Side-chain replacements in a nanobody against a Paraburkholderia helix-turn-helix protein

The target was a helix-turn-helix family protein from Paraburkholderia.

Target sequence: MSASLKGPDPSTPLVSLRDVLAFNVRSYRVAKMLSQEQLGFAAGLDRTFVSQVERARVNVSVDNIERLAVALDVAGSDLLKVPHPE

Starting nanobody (VHH), numbered sequentially along the chain: QVQLQESGGGLVQPGGSLRLSCAASGDVSSIFAIGWYRQSPGKQRELVATILYNGLRYHVYSVKGRFTISRENAKNAWYLQMNSLKPEDTGVYYCHALLSDGSQSWGQGTQVTVSS

Structure prediction before any mutation:
């Protein structure tokens, strides 16, 4: 299958809030079998911006976090929640 | 490769409960996410709930508060607890695995019928 549906590396250190957002956006996107392009379309964002969010390379406004959360059908707080094993 | 086997479907009355089970075998350590999908007659298969390897869960709006996806501590088994069942929940329920390399596996499905 294509690399676009690969989840993030579970061992990736999450140092900043950008890292947390990047990890969660990618995790929810692949769990829903969405490409970055499909997520971008659903959120009203271009694919390149989605890619930069998932690489923790861009400052993401609160409004854009909300757009991503709506598109992923999760709460905005879920995108900012530090993931940990259960 | 991962193989999936569902069980626990059946006939129940509205308001009743069922617990679906999904057992995985093969390369189970590569599983990134387990999901439950359902397919009603004449409709496309739709996501119901998913649980990631790290315990993060997602449930679609129509089942929030009624269905709960979970994972057994011993691993290789996942559950969908379905409470307050409605006739609209009727369909074939499929277990789905998304592997870390992006590949997917599906079970054969288990029938859930909610009817008086």
């Amino acid at each position: 299958m294509s690399a676009s549906l690969k989840g993030p590396d579970p061992s990736t250190p999450l140092v900043s809030l950008r890292d947390v957002l990047a990890f969660n956006v990618r995790s929810y996107r692949v769990a829903k079998m969405l490409s970055q392009e499909q997520l971008g379309f659903a959120a009203g964002l271009d694919r390149t911006f989605v890619s930069q969010v998932e690489r923790a390379r861009v400052n993401v406004s609160v409004d854009n976090i909300e757009r991503l959360a709506v598109a992923l059908d999760v709460a905005g707080s879920d995108l900012l929640k530090v993931p940990h094993p259960e | 490769q991962v193989q999936l086997q569902e069980s626990g479907g059946g006939l129940v009355q509205p308001g009743g409960s069922l617990r679906l089970s999904c057992a995985a075998s093969g390369d189970v350590s590569s599983i990134f996410a387990i999901g439950w999908y359902r397919q009603s007659p004449g409709k496309q298969r739709e996501l119901v709930a998913t649980i990631l390897y790290n315990g993060l869960r997602y449930h679609v709006y129509s089942v929030k508060g009624r269905f709960t996806i979970s994972r057994e501590n011993a691993k290789n088994a996942w559950y969908l607890q379905m409470n307050s069942l409605k006739p609209e929940d009727t369909g074939v329920y499929y277990c789905h695995a998304l592997l870390s390399d992006g590949s997917q596996s599906w079970g054969q499905g288990t029938q859930v019928t909610v009817s008086s």

All structures and binding effects described here were predicted by computation, and none was measured.

The first mutant carried F32L in CDR1, and predicted affinity fell. The binder's Phe32 had rested against target Gly7, Pro8, Ser27 and Val30, spanning a loop and a helix. With leucine, the binder could not be placed reliably, perhaps because a smaller, branched side chain cannot cover that patch as a flat ring does. The starting design remained the current lead.

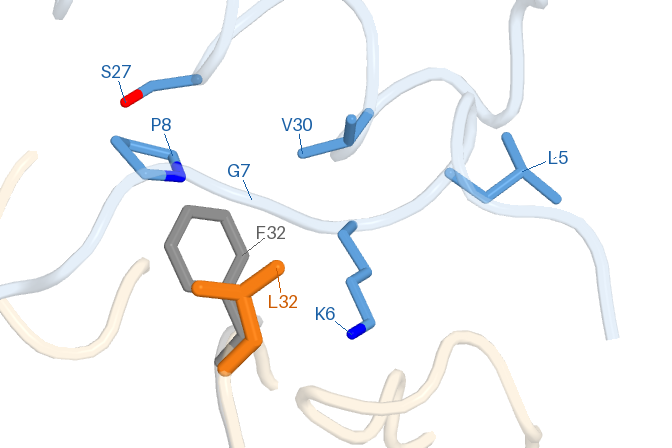
F32L, with the old side chain in gray, the new one in orange, and target residues including Gly7, Pro8, Ser27 and Val30 in blue. These views use one predicted model apiece and draw its polar contacts as dashes; some don't hold up in repeat predictions, and the text doesn't count them.

Y58W, in CDR2, was predicted to stabilize the complex. Tyr58 had lain against target Lys32 and Asp73 and hydrogen-bonded to both. Tryptophan kept the packing and a hydrogen bond to Asp73, gave up the bond to Lys32, and added one to the Asp73 backbone. The broader indole, which also carries a hydrogen-bond donor, may have fitted this polar spot more closely. This mutant became the current lead.

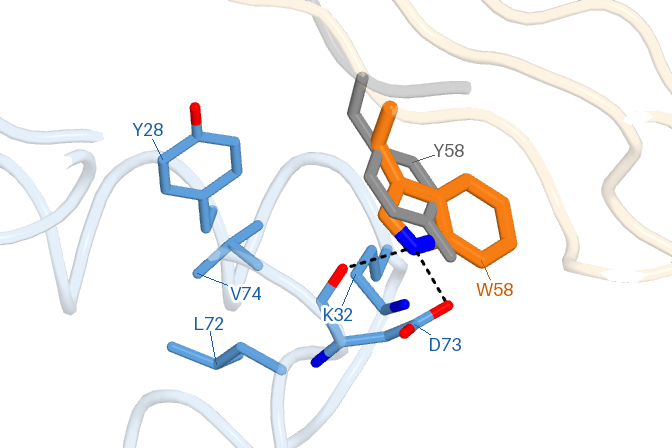
Y58W beside target Tyr28, Lys32, Asp73 and Val74.

With L52A in CDR2, the nanobody was less likely to bind, by the model. Leu52 had touched Ser27 and Ala31, one turn apart on a target helix. The alanine mutant had no dependable pose, but so short a side chain would probably leave a gap there. Leucine was kept.

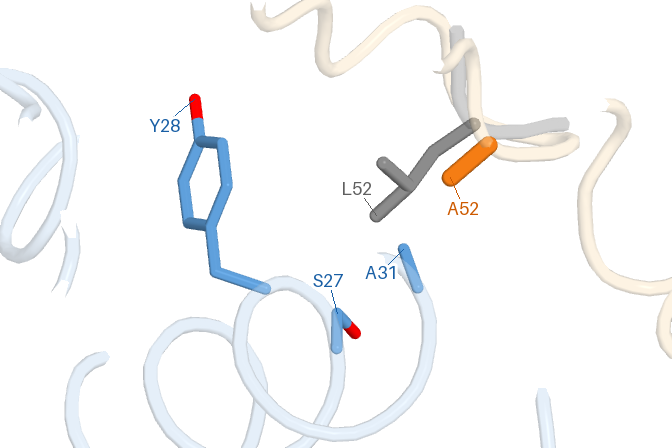
L52A facing target Ser27, Tyr28 and Ala31.

The CDR3 replacement Q104E lowered predicted affinity and was dropped. Glutamine and glutamate both leaned on target Met33, so the contacts did not explain the result. A negative charge beside a nonpolar side chain was one possible cost.

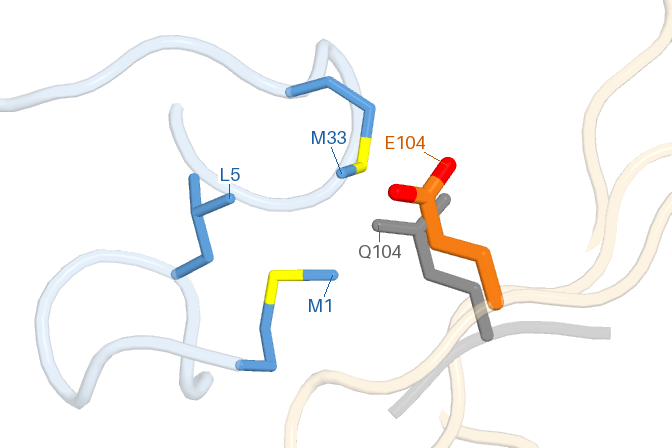
Q104E with target Met1, Leu5 and Met33.

D101P, also in CDR3, was predicted to destabilize the complex severely. Asp101 had only grazed target Lys6, yet the proline mutant gave no trustworthy binding geometry. Proline restricts the backbone and removes its amide hydrogen, so the loop's shape may have suffered.

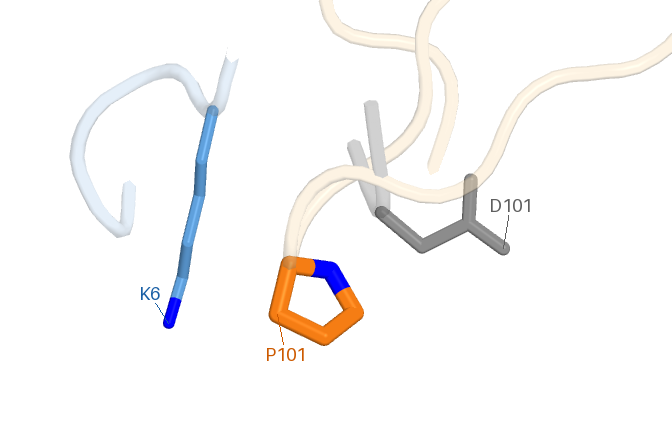
D101P near target Lys6.

F32L was tried again, now alongside Y58W, and predicted affinity fell steeply from that of the current lead. Removing the ring that covered target Gly7, Pro8, Ser27 and Val30 once more left the pose uncertain. The binder's Trp58 evidently could not compensate.

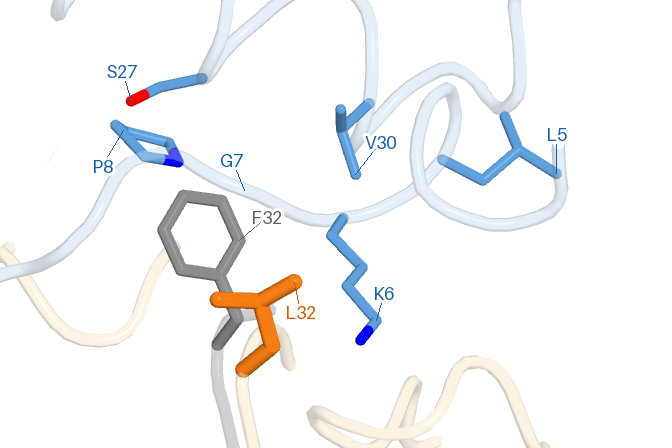
F32L in the Y58W background, with target Gly7, Pro8, Ser27 and Val30.

The D101Y mutant was far less likely to bind, by the model. Aspartate's light touch on target Lys6 gave way to a complex that could not be modelled with confidence. Tyrosine lacks proline's backbone restriction, which suggested that losing the aspartate itself mattered.

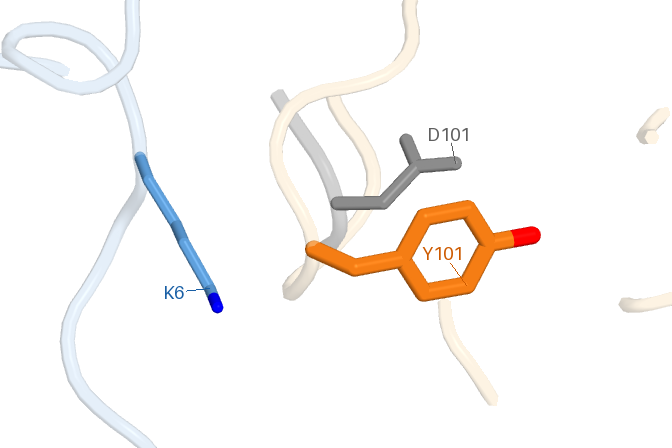
D101Y near target Lys6.

L52W brought a large fall in predicted affinity. Leucine had fitted against target Ser27 and Ala31, whereas tryptophan yielded no reliable arrangement. Taken with the alanine result, this implied a space suited to a medium-sized side chain, which an indole would overfill.

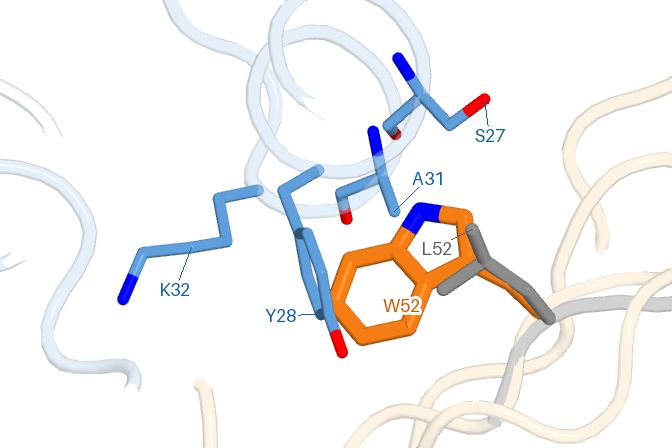
L52W laid onto the earlier design's pose, with target Ser27, Tyr28, Ala31 and Lys32.

D101Q was predicted to destabilize the complex. Even this polar substitute left the pose unresolved, and the faint original contact with target Lys6 hardly accounted for three losses at one position. All three replacements removed a negative charge, so Asp101 may have attracted the lysine at a distance or helped to shape CDR3.

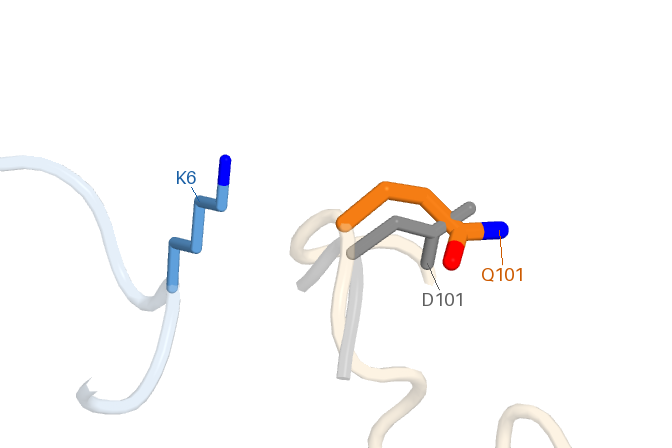
D101Q near target Lys6.

Predicted affinity fell with L98M in CDR3. Leu98 had sat against target Val30, and the methionine mutant could not be positioned with certainty. Both side chains are hydrophobic, but compact, branched leucine may have matched the valine better than a longer, more flexible chain.

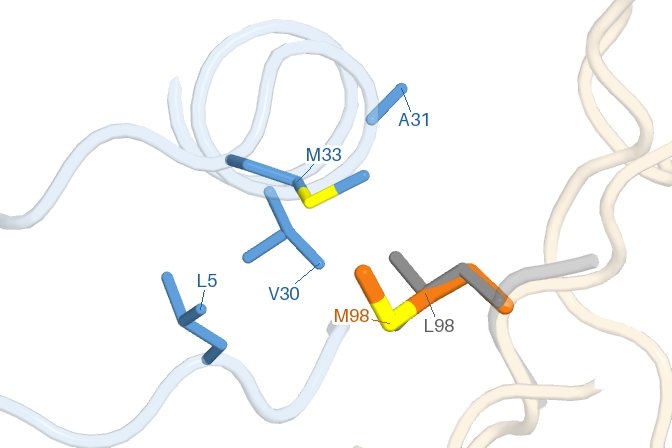
L98M among target Leu5, Val30, Ala31 and Met33.

F32Y made binding much less likely, by the model. It added only a hydroxyl to the ring lying on target Gly7, Pro8, Ser27 and Val30, but no convincing pose emerged. The site may have offered that group neither room nor a hydrogen-bond partner. The current lead still carried Y58W alone.

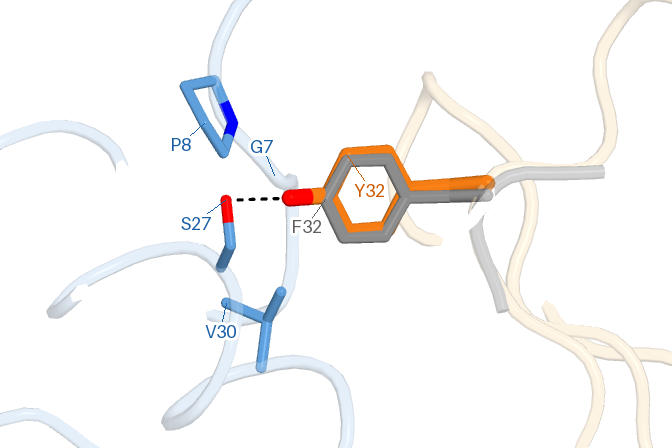
F32Y against target Gly7, Pro8, Ser27 and Val30.

R57G, in CDR2, was predicted to destabilize the complex. Arg57, salt-bridged to target Glu86 in the starting design, only brushed target Tyr28 in the current lead, and glycine made no lasting contact. Elsewhere, binder Asn54 gained packing with target His84, and binder Trp58 with target Val74. However, Trp58 lost its hydrogen bonds to target Asp73, and binder Leu52 lost contact with target Ala31. Glycine's flexibility may have let CDR2 shift, and arginine was retained.

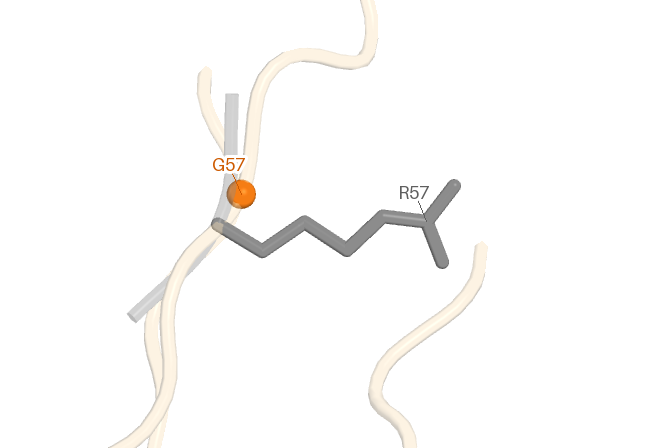
R57G, with no target residue close enough to be drawn.

With N54F in CDR2, predicted affinity rose. Asn54 had only skimmed target Phe23, Pro83, His84 and Glu86, while phenylalanine settled against Phe23, Ser27 and Pro83. Aromatic and proline rings make good partners for a phenyl group, which probably filled a largely nonpolar space that the small amide had left open. N54F joined Y58W in the current lead.

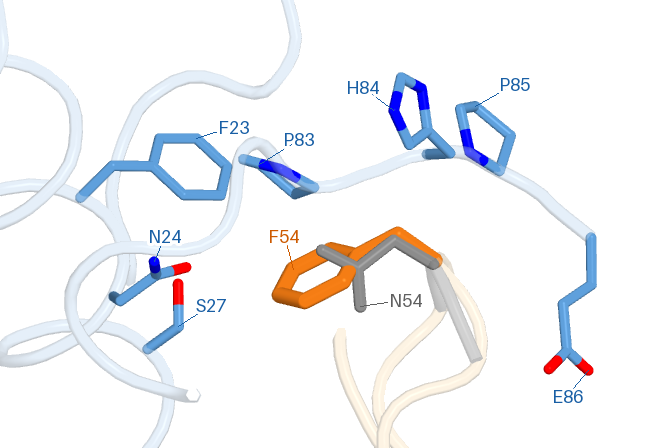
N54F with target Phe23, Ser27, Pro83, His84 and Glu86.

L56Y, in the same loop, was predicted to stabilize the complex greatly. Leu56 had rested on target Tyr28. Tyrosine kept that contact, extended to target Val74 and Asp78, and hydrogen-bonded to Asp78. A ring for packing, tipped with a hydroxyl suited to an acidic partner, apparently outweighed a lost contact between binder Ala33 and target Ala31. The replacement was carried forward.

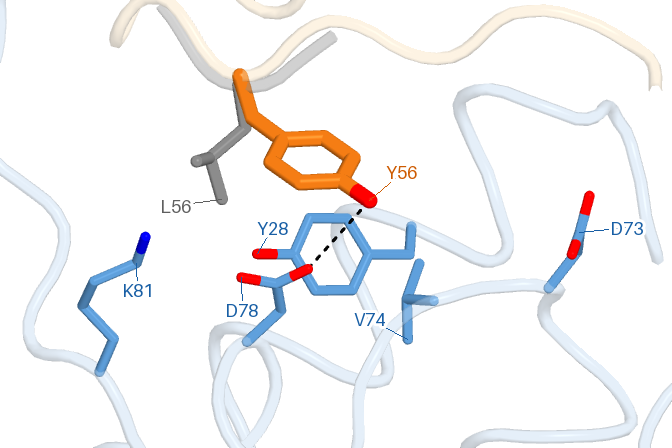
L56Y with target Tyr28, Val74 and Asp78.

The G55S mutant was far less likely to bind than the current lead, by the model. Gly55, between the binder's new Phe54 and Tyr56, had made only marginal contact with target Glu86, and serine left the binding mode undefined. The contacts offered little explanation, though the CDR2 turn may need backbone angles that glycine adopts most easily.

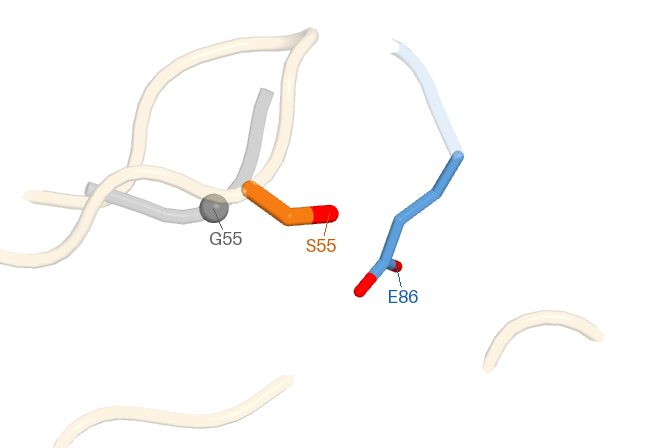
G55S near target Glu86.

With G55Y, predicted affinity fell sharply. Glycine's slight contact with target Glu86 again gave way to an unreliable pose. Since small and large side chains both fared badly, a backbone requirement or a lack of room for any side chain seemed likely. Glycine stayed.

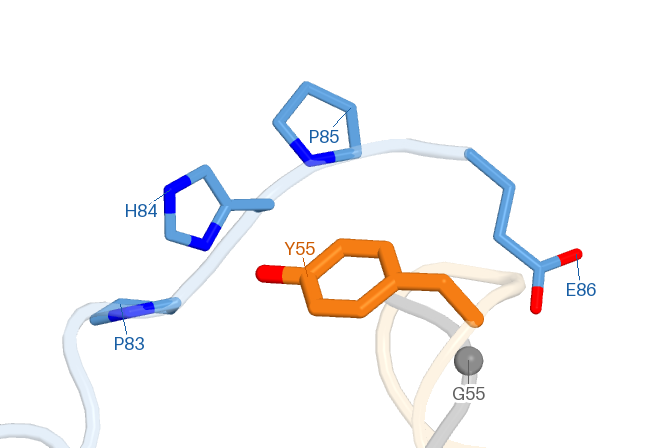
G55Y with target Pro83, His84, Pro85 and Glu86.

The best design overall combined N54F, L56Y and Y58W. It was far more likely to bind than the starting nanobody, by the model, and its interface was predicted with confidence.

Final sequence: QVQLQESGGGLVQPGGSLRLSCAASGDVSSIFAIGWYRQSPGKQRELVATILYFGYRWHVYSVKGRFTISRENAKNAWYLQMNSLKPEDTGVYYCHALLSDGSQSWGQGTQVTVSS

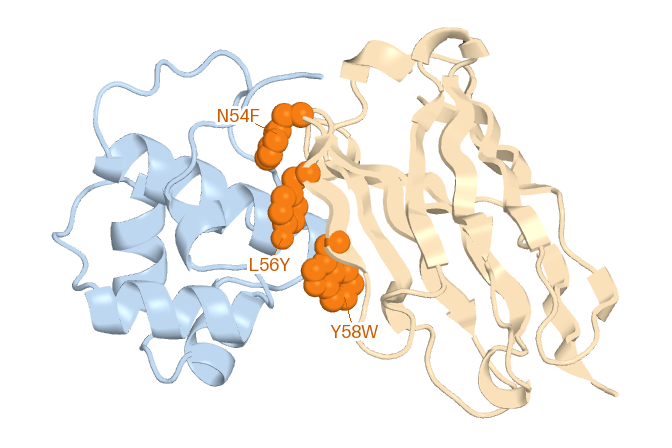
The whole final complex, with the target in pale blue, the binder in pale orange, and the side chains that differ from the start as orange spheres.

For this target, the predictions favored an aromatic-rich CDR2, with each ring matched to its surroundings. Binder Phe54 suited the nonpolar patch at target Phe23 and Pro83. Rings able to donate hydrogen bonds suited the acidic sites: binder Tyr56 reached across target Tyr28 and Val74 to Asp78, and binder Trp58 lay on target Lys32 while bonding to Asp73. Along the target helix bearing Ser27, Val30 and Ala31, the preferred binder residues were an unsubstituted phenyl ring at position 32 and medium-sized, branched leucines at 52 and 98.

Around these, binder His96 and Gln104 met target Met33, and binder Arg57 formed a salt bridge with target Glu86. From the nanobody framework, Leu47 touched target Lys32 and Lys64 paired with target Asp73, although these two, like His96 and the binder's Tyr53 on target Pro10 and Phe23, were never varied. The predictions argued against leucine or tyrosine at binder position 32, a much smaller or larger residue at 52, glycine at 57, methionine at 98 and glutamate at 104. They also favored keeping the binder's Gly55 and Asp101, which scarcely met the target but tolerated none of the replacements tried.